Interviewer: The target is the relaxosome protein TraY: MRRMTTRPALGPCVSFKLDEDTHLKLVNAKERSGRSKAGEVVLRVKDHLLRYPDFYPTVTYKSVSFGPVVMARFDEDTNKKLIAAKNKSNRSKSHEVYLRLKAHLFEFPDFYSSEVEVIRRSVSET

The starting binder is: DEAAREYADDSPDDIIENAGHLRIAVEYAAREGDEDEYDLAQRLYRNAVRALQARVDAGQLTDEQVRDFQRVLDEYDALMRYLARRRAAQ

Predicted structure:
């Protein structure tokens, strides 16, 4: 269908359950950054996919059976990278996001993404 | 269909799992009185269901996947009936 759209194109929603510890870390991080919870997830997962196109953590966490659900929509490019990654790892899409988010929150309690220069300044400040 | 295009690269199992999570998100938002999240989660659920229905119509789901999809639909319908009764009782 040929229709002009004035809105940015986003991929489908990815929803996933979080364990309570990871959810607390996410909420604390997003409060410090001033982002929405979904925005925090998108930036962190996008960054993690860039750092680790394929991700095989030493410790494997089981799927969360019940817990807070988070929803996020990724841009088309990030969504394609995510699907490629989950297919190689043989995980569900939701579980791929969960593991990557959990790892990212552990490594970076606070994160200032896409502004690559902010990342460089953070390294310099160590 | 836009929903079908959005989910074109997702496996049926991933879409089914996502729909189940979205039902839980709807329930949680309703309990918290978060109307914006409630509306968003419902819209996202409907998109996932439309994508799955298109797969069913094209014969692209296994019998097990159809059962899993039906279970998610039944659970969502039950939730929506429950929430409607709560609002009527207020």
């Amino acid at each position: 269908m040929r229709r002009m759209t004035t809105r940015p194109a986003l991929g489908p929603c990815v929803s996933f359950k979080l364990d309570e510890d990871t959810h607390l870390k996410l909420v604390n991080a997003k409060e410090r950054s001033g982002r929405s919870k979904a925005g925090e997830v998108v930036l962190r997962v996008k960054d993690h996919l860039l750092r680790y196109p394929d991700f095989y953590p030493t410790v494997t966490y089981k799927s969360v059976s019940f817990g807070p659900v988070v929803m996020a929509r990724f841009d088309e490019d990030t969504n394609k990278k995510l699907i490629a990654a989950k297919n190689k790892s043989n995980r569900s899409k939701s579980h791929e996001v969960y593991l990557r988010l959990k790892a990212h929150l552990f490594e970076f309690p606070d994160f200032y993404s896409s502004e690559v220069e902010v990342i460089r300044r953070s390294v310099s400040e160590t | 269909d836009e929903a079908a295009r959005e989910y074109a690269d997702d496996s049926p199992d991933d879409i089914i799992e996502n729909a189940g999570h979205l039902r839980i998100a709807v329930e949680y938002a309703a309990r918290e009185g978060d109307e914006d999240e409630y509306d968003l989660a419902q819209r996202l659920y409907r998109n996932a269901v439309r994508a799955l229905q298109a797969r069913v119509d094209a014969g692209q789901l296994t019998d097990e996947q159809v059962r899993d999809f039906q279970r998610v639909l039944d659970e969502y319908d039950a939730l929506m009936r429950y929430l409607a009764r709560r609002r009527a009782a207020q």

Designer: Every structure and effect on binding here is a computed prediction, presumably a reasonable guess, but not a measurement.

Interviewer: What does p.Asp9Glu do in the binder's loop?

Designer: It outperforms the starting design in silico and becomes the template, the design that mutations are built on and compared with. Asp9 only grazes target Ile83, whereas Glu9 forms a salt bridge with target Lys80. The extra methylene probably brings the charge within reach.

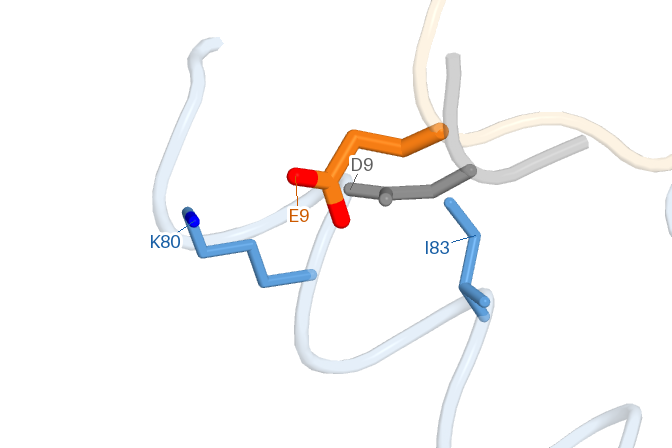
The p.Asp9Glu site, with the old side chain gray, the new one orange, and target Lys80 and Ile83 blue. Each close-up shows one of several predicted models, with close polar atoms joined by dashes; the text follows the consensus of the predictions, so the two can differ.

Interviewer: And p.Leu22Met, in helix 2?

Designer: It is a poorer predicted binder. Leu22 rests against target Met71, and its branched shape may matter, but the methionine variant cannot be placed reliably enough to say.

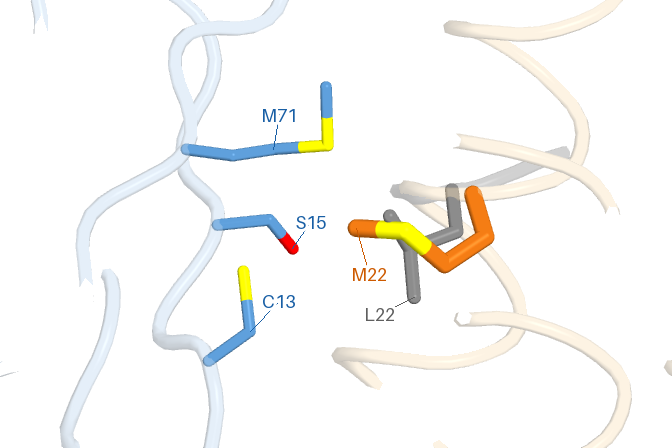
The p.Leu22Met site with target Cys13, Ser15 and Met71.

Interviewer: What about p.Glu17Tyr + p.Ala25Tyr, on the same helix?

Designer: The pair is expected to reduce affinity sharply. In the template, Glu17 hydrogen-bonds to target Ser92 and Ala25 sits against target Val69. The rings may crowd these sites, but the new arrangement is uncertain and neither mutation can be singled out.

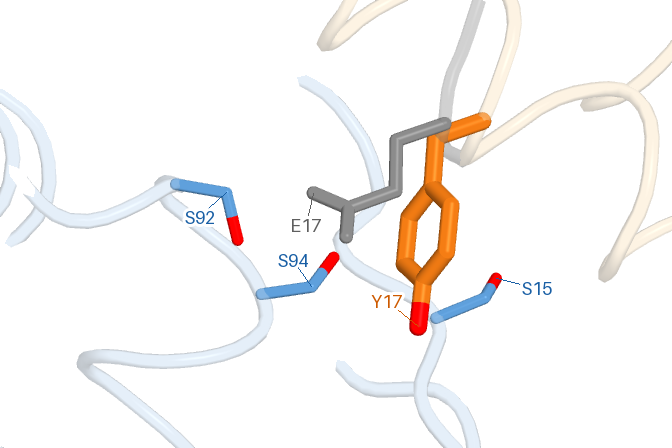
The p.Glu17Tyr site with target Ser15, Ser92 and Ser94.

Interviewer: How does p.Glu27Leu fare, also in helix 2?

Designer: Predicted affinity is about the same, so the template stays. Glu27 leans on target Phe66, while leucine finds no lasting partner, suggesting that this contact contributes little.

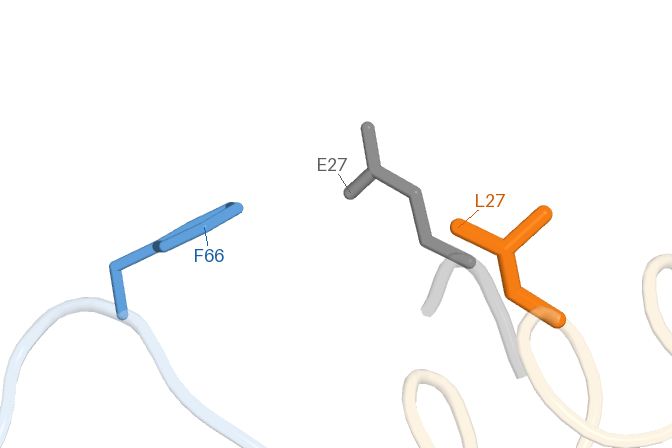
The p.Glu27Leu site with target Phe66.

Interviewer: And p.Asn18Glu + p.Leu44Gln, in helices 2 and 3?

Designer: They are predicted to destabilize the complex. Asn18 hydrogen-bonds to the target backbone at Cys13 and Ser15, and to the Ser15 side chain. Glutamate retains bonds to Ser15 but loses Cys13, which Gln44 touches just as leucine does. Binder Glu17 gains a bond to target Ser94, and binder His21 leaves target Lys17. The disturbed network is a plausible cause, though either mutation could contribute.

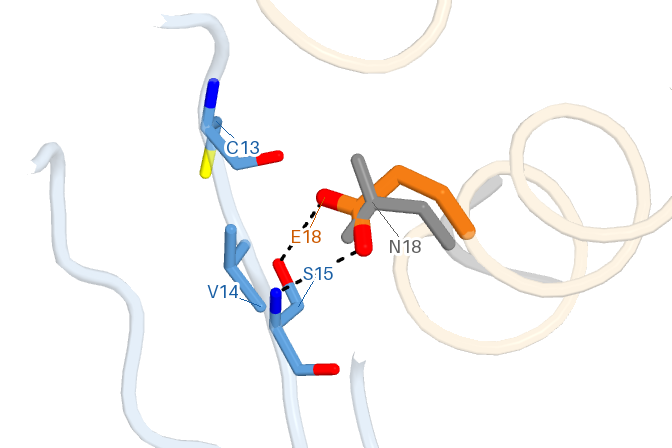
The p.Asn18Glu site with target Cys13, Val14 and Ser15.

Interviewer: What happens with p.Ala25Lys?

Designer: It performs much like the template in silico and is not kept. Lysine preserves the contact with target Val69, bonds to its backbone and reaches target Met71, while binder Glu37 loses touch with Met71. The gains and loss may cancel.

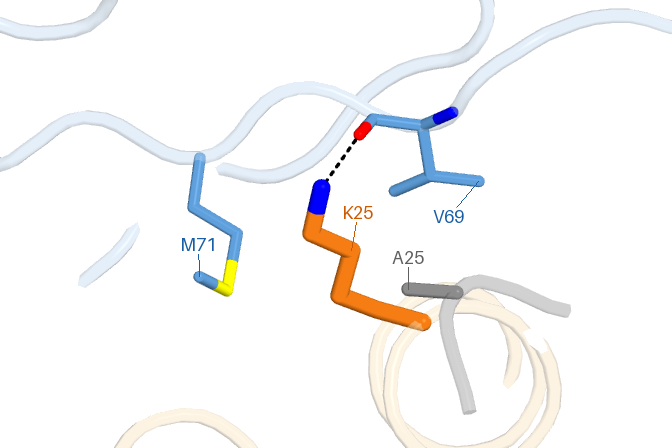
The p.Ala25Lys site with target Val69 and Met71.

Interviewer: And p.Leu40Tyr + p.Ala41Gly, in helix 3?

Designer: That variant is expected to be a weaker binder. Position 40 trades a glancing contact with target Met71 for one with target Arg73, and glycine gives up Ala41's packing against Met71. Glycine may also loosen the helix, but this trial cannot separate the mutations.

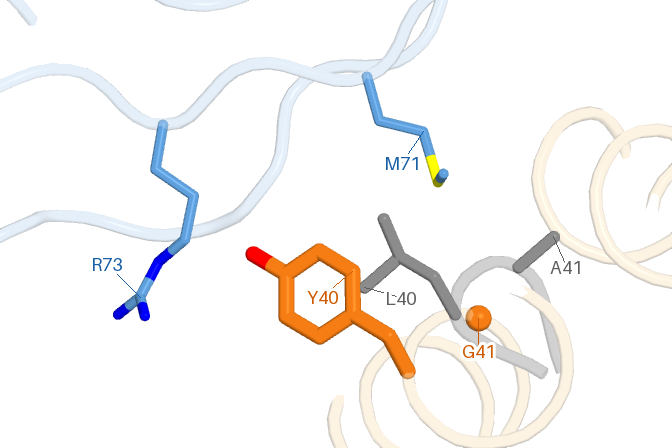
The p.Leu40Tyr + p.Ala41Gly sites with target Met71 and Arg73.

Interviewer: What does p.Leu22Glu do?

Designer: It underperforms in silico. The binder docks differently, with Glu22 bonding to the backbone of target Cys13 and pairing with target Arg73. These polar contacts apparently do not make up for leucine's hydrophobic fit against target Met71.

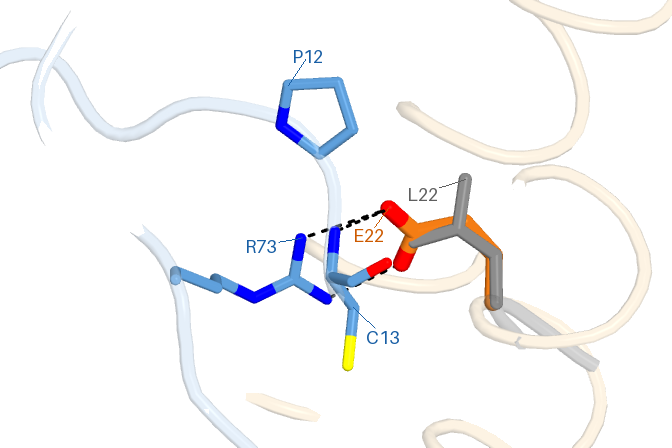
The p.Leu22Glu site with target Pro12, Cys13 and Arg73, the old binder overlaid on the new pose.

Interviewer: How about p.His21Asn, in helix 2?

Designer: It is expected to enhance affinity and joins the template. Both residues bond to the backbone of target Ser15. Histidine also lies against target Phe16 and Lys17, whereas asparagine hydrogen-bonds to Lys17. A compact amide may suit this strand better than a ring.

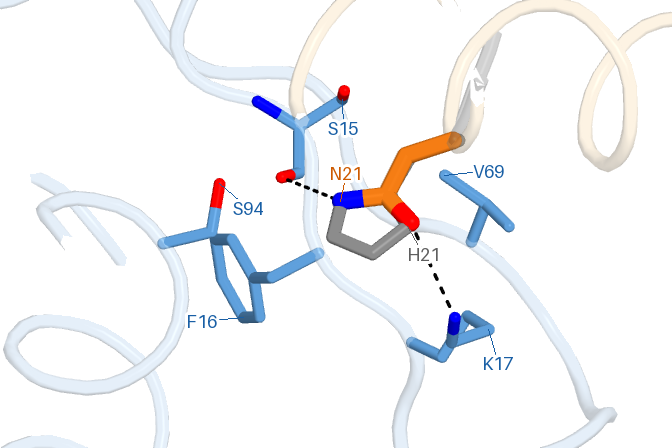
The p.His21Asn site with target Ser15, Phe16 and Lys17.

Interviewer: And p.Ser11Asp + p.Leu44Phe?

Designer: Together they give a far better predicted binder, and both carry forward. In the loop, Ser11 only brushes target Lys86, but aspartate forms a salt bridge with it. Phe44 keeps leucine's contacts with target Cys13 and Met71 and extends to Arg73. Binder Asp10 and Ile24 lose packing against target Lys93 and Phe66, respectively. Charge pairing, the broader ring or both could explain the gain.

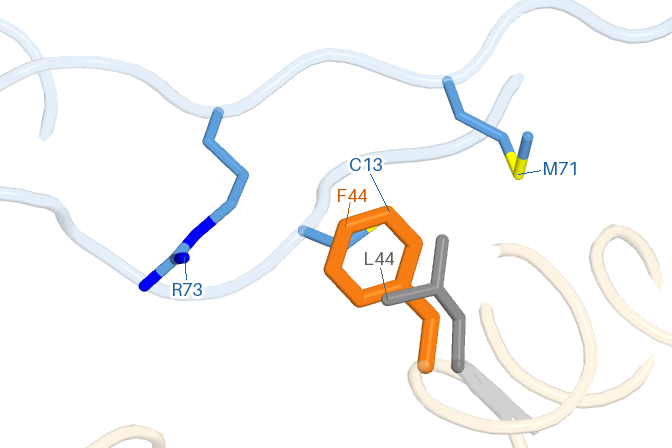
The p.Leu44Phe site with target Cys13, Met71 and Arg73.

Interviewer: What comes of p.Leu22Tyr?

Designer: It is predicted to destabilize the complex severely. Tyrosine still touches target Ser15 and Met71 and adds packing and a backbone bond at Cys13, so the contacts alone do not explain it. The ring may be too bulky here.

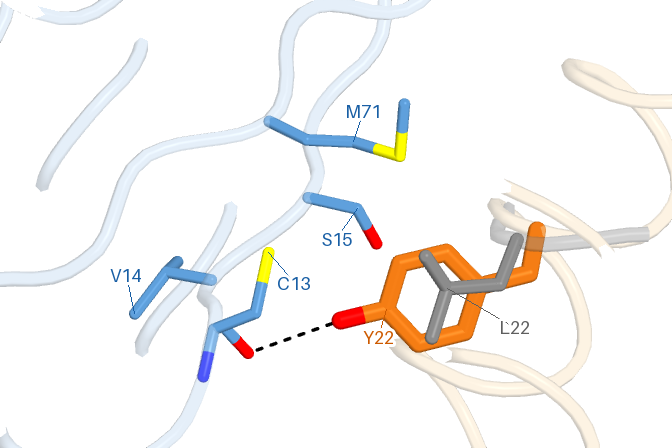
The p.Leu22Tyr site with target Cys13, Ser15 and Met71.

Interviewer: And p.Glu6Leu + p.Leu73Arg, in binder helices 1 and 4?

Designer: Expected affinity hardly moves, and neither is kept. Leu6 still lies against target Gly11 and Pro12 but lacks glutamate's salt bridge to target Arg73, which therefore looks dispensable. The binder's own position 73 has no persistent target contact either way.

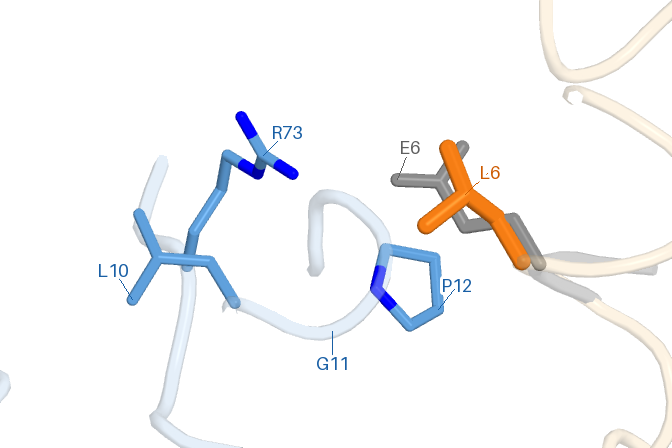
The p.Glu6Leu site with target Gly11, Pro12 and Arg73.

Interviewer: What about p.Glu9Arg + p.Asp10Asn, in the loop?

Designer: The result is expected to be a much weaker binder. Arg9 pairs with target Glu76 but puts positive charge beside target Lys80, formerly Glu9's partner. At position 10, a salt bridge to target Lys93 becomes a hydrogen bond. Binder Ile24 regains target Phe66, but losing negative charge near these lysines probably matters more.

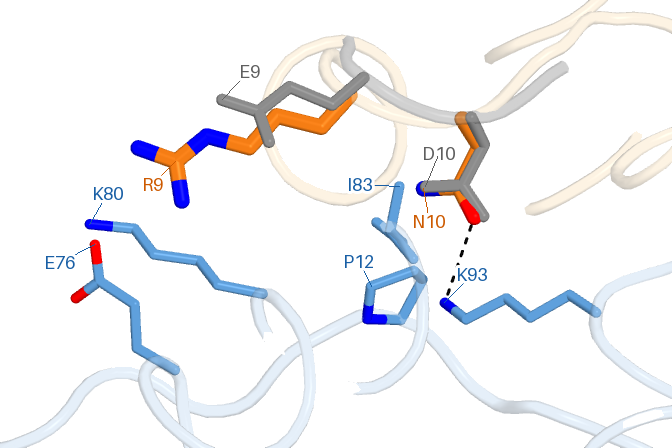
The p.Glu9Arg + p.Asp10Asn sites with target Glu76, Lys80 and Lys93.

Interviewer: How does p.Asn18Gln do?

Designer: It underperforms the template in silico. Glutamine keeps the bonds to target Ser15 and reaches Val14 and Ser94, but loses the backbone bond to Cys13. Glutamate loses it too, suggesting that asparagine's shorter length fits this strand.

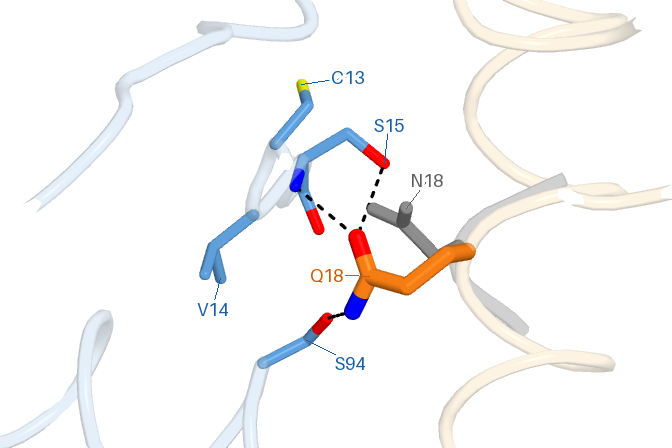
The p.Asn18Gln site with target Cys13, Val14, Ser15 and Ser94.

Interviewer: And p.Tyr7His + p.Ala25Leu?

Designer: A large reduction in affinity is expected. In helix 1, His7 touches target Pro12 as tyrosine does. Leu25 keeps target Met71 but loses Val69, and binder Glu37 and Ala41 both come away from Met71. Leucine's branching might displace them, since the longer lysine is tolerated, but histidine may share the blame.

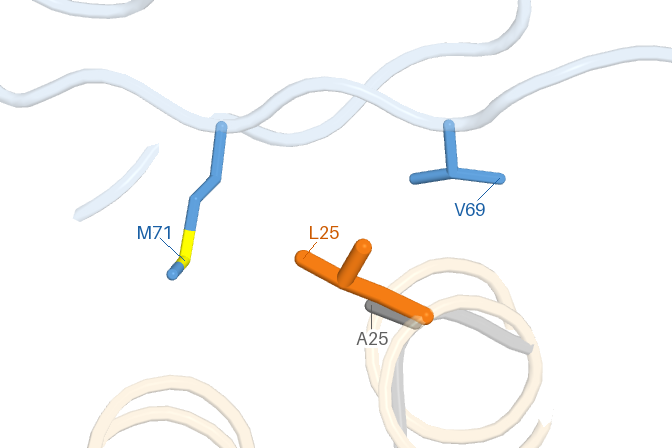
The p.Ala25Leu site with target Val69 and Met71.

Interviewer: What happens with p.Ile24Tyr + p.Phe44Leu?

Designer: This is a far poorer predicted binder. Position 24, in helix 2, switches from target Val69 to Lys17, and Leu44 keeps target Cys13 and Met71 but misses Arg73. That is consistent with a preference for phenylalanine, although the tyrosine could also be responsible.

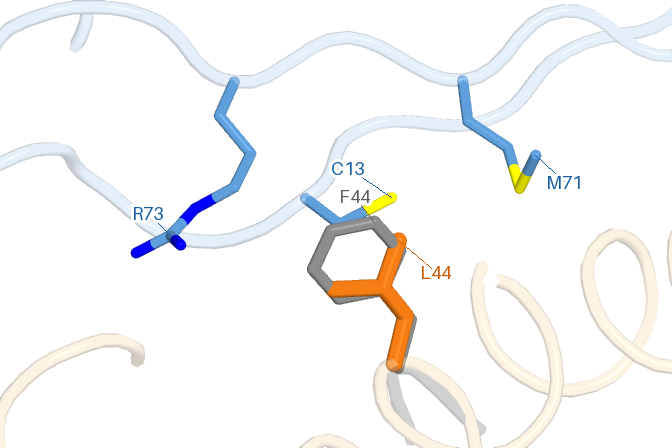
The p.Phe44Leu site with target Cys13, Met71 and Arg73.

Interviewer: And p.Tyr28Gln + p.Leu79Val, in helices 2 and 4?

Designer: They are predicted to stabilize the complex, and both enter the template. Tyr28 has no consistent partner, whereas Gln28 hydrogen-bonds to the backbone of target Val69. Neither residue at 79 engages the target steadily. The new bond is a plausible cause, but an indirect effect of valine remains possible.

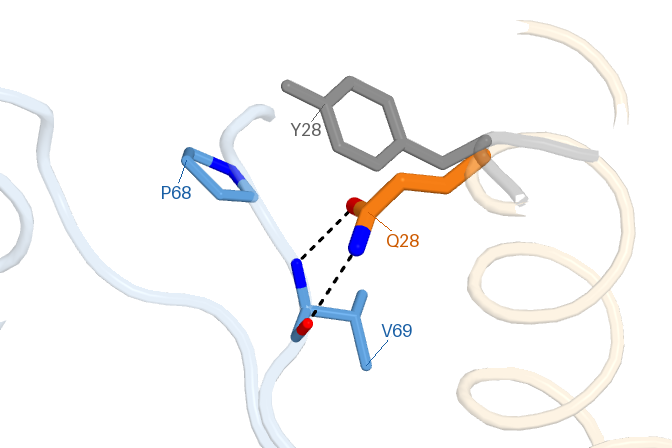
The p.Tyr28Gln site with target Pro68 and Val69.

Interviewer: Which design comes out best overall?

Designer: The one carrying p.Asp9Glu + p.Ser11Asp + p.His21Asn + p.Tyr28Gln + p.Leu44Phe + p.Leu79Val. It far outperforms the start in silico, and its interface is confidently predicted.

Its sequence is: DEAAREYAEDDPDDIIENAGNLRIAVEQAAREGDEDEYDLAQRFYRNAVRALQARVDAGQLTDEQVRDFQRVLDEYDAVMRYLARRRAAQ

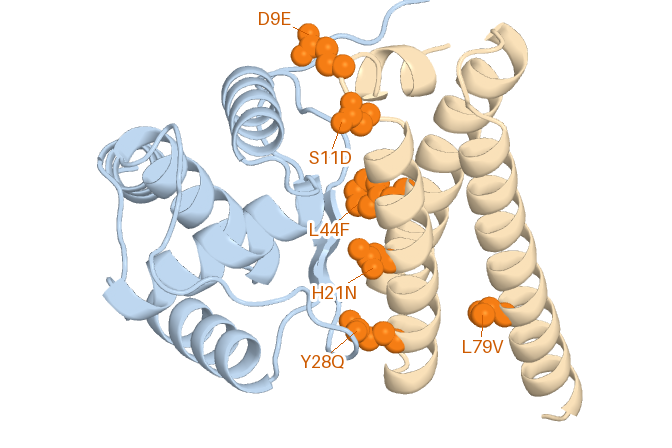
The whole final complex, with the target pale blue, the binder pale orange and the mutated side chains as orange spheres.

Interviewer: So what does this target want from a binder?

Designer: The predictions favor acidic residues facing the target's lysines: binder Asp10 at Lys93, and Asp11 and Asp14 at Lys86. Glutamate is favored at 9, though its bridge to target Lys80 is not evident in the final model.

Along the target's Cys13 to Ser15 stretch, they favor short amides, Asn18 and Asn21, that bond to the backbone. Binder Glu17 and Gln28 add hydrogen bonds to target Ser92 and Val69.

Around target Val69 and Met71, they favor a close-fitting, mostly hydrophobic patch of binder Leu22, Ile24, Ala25, Leu40, Ala41 and Phe44. Binder positions 6 and 27 look more tolerant.

They argue against replacing Leu22 or lengthening Asn18. Less certainly, because the evidence comes from paired mutations, they also disfavor a less acidic loop, glycine at 41, tyrosine at 17, 24 or 25, and leucine at 25.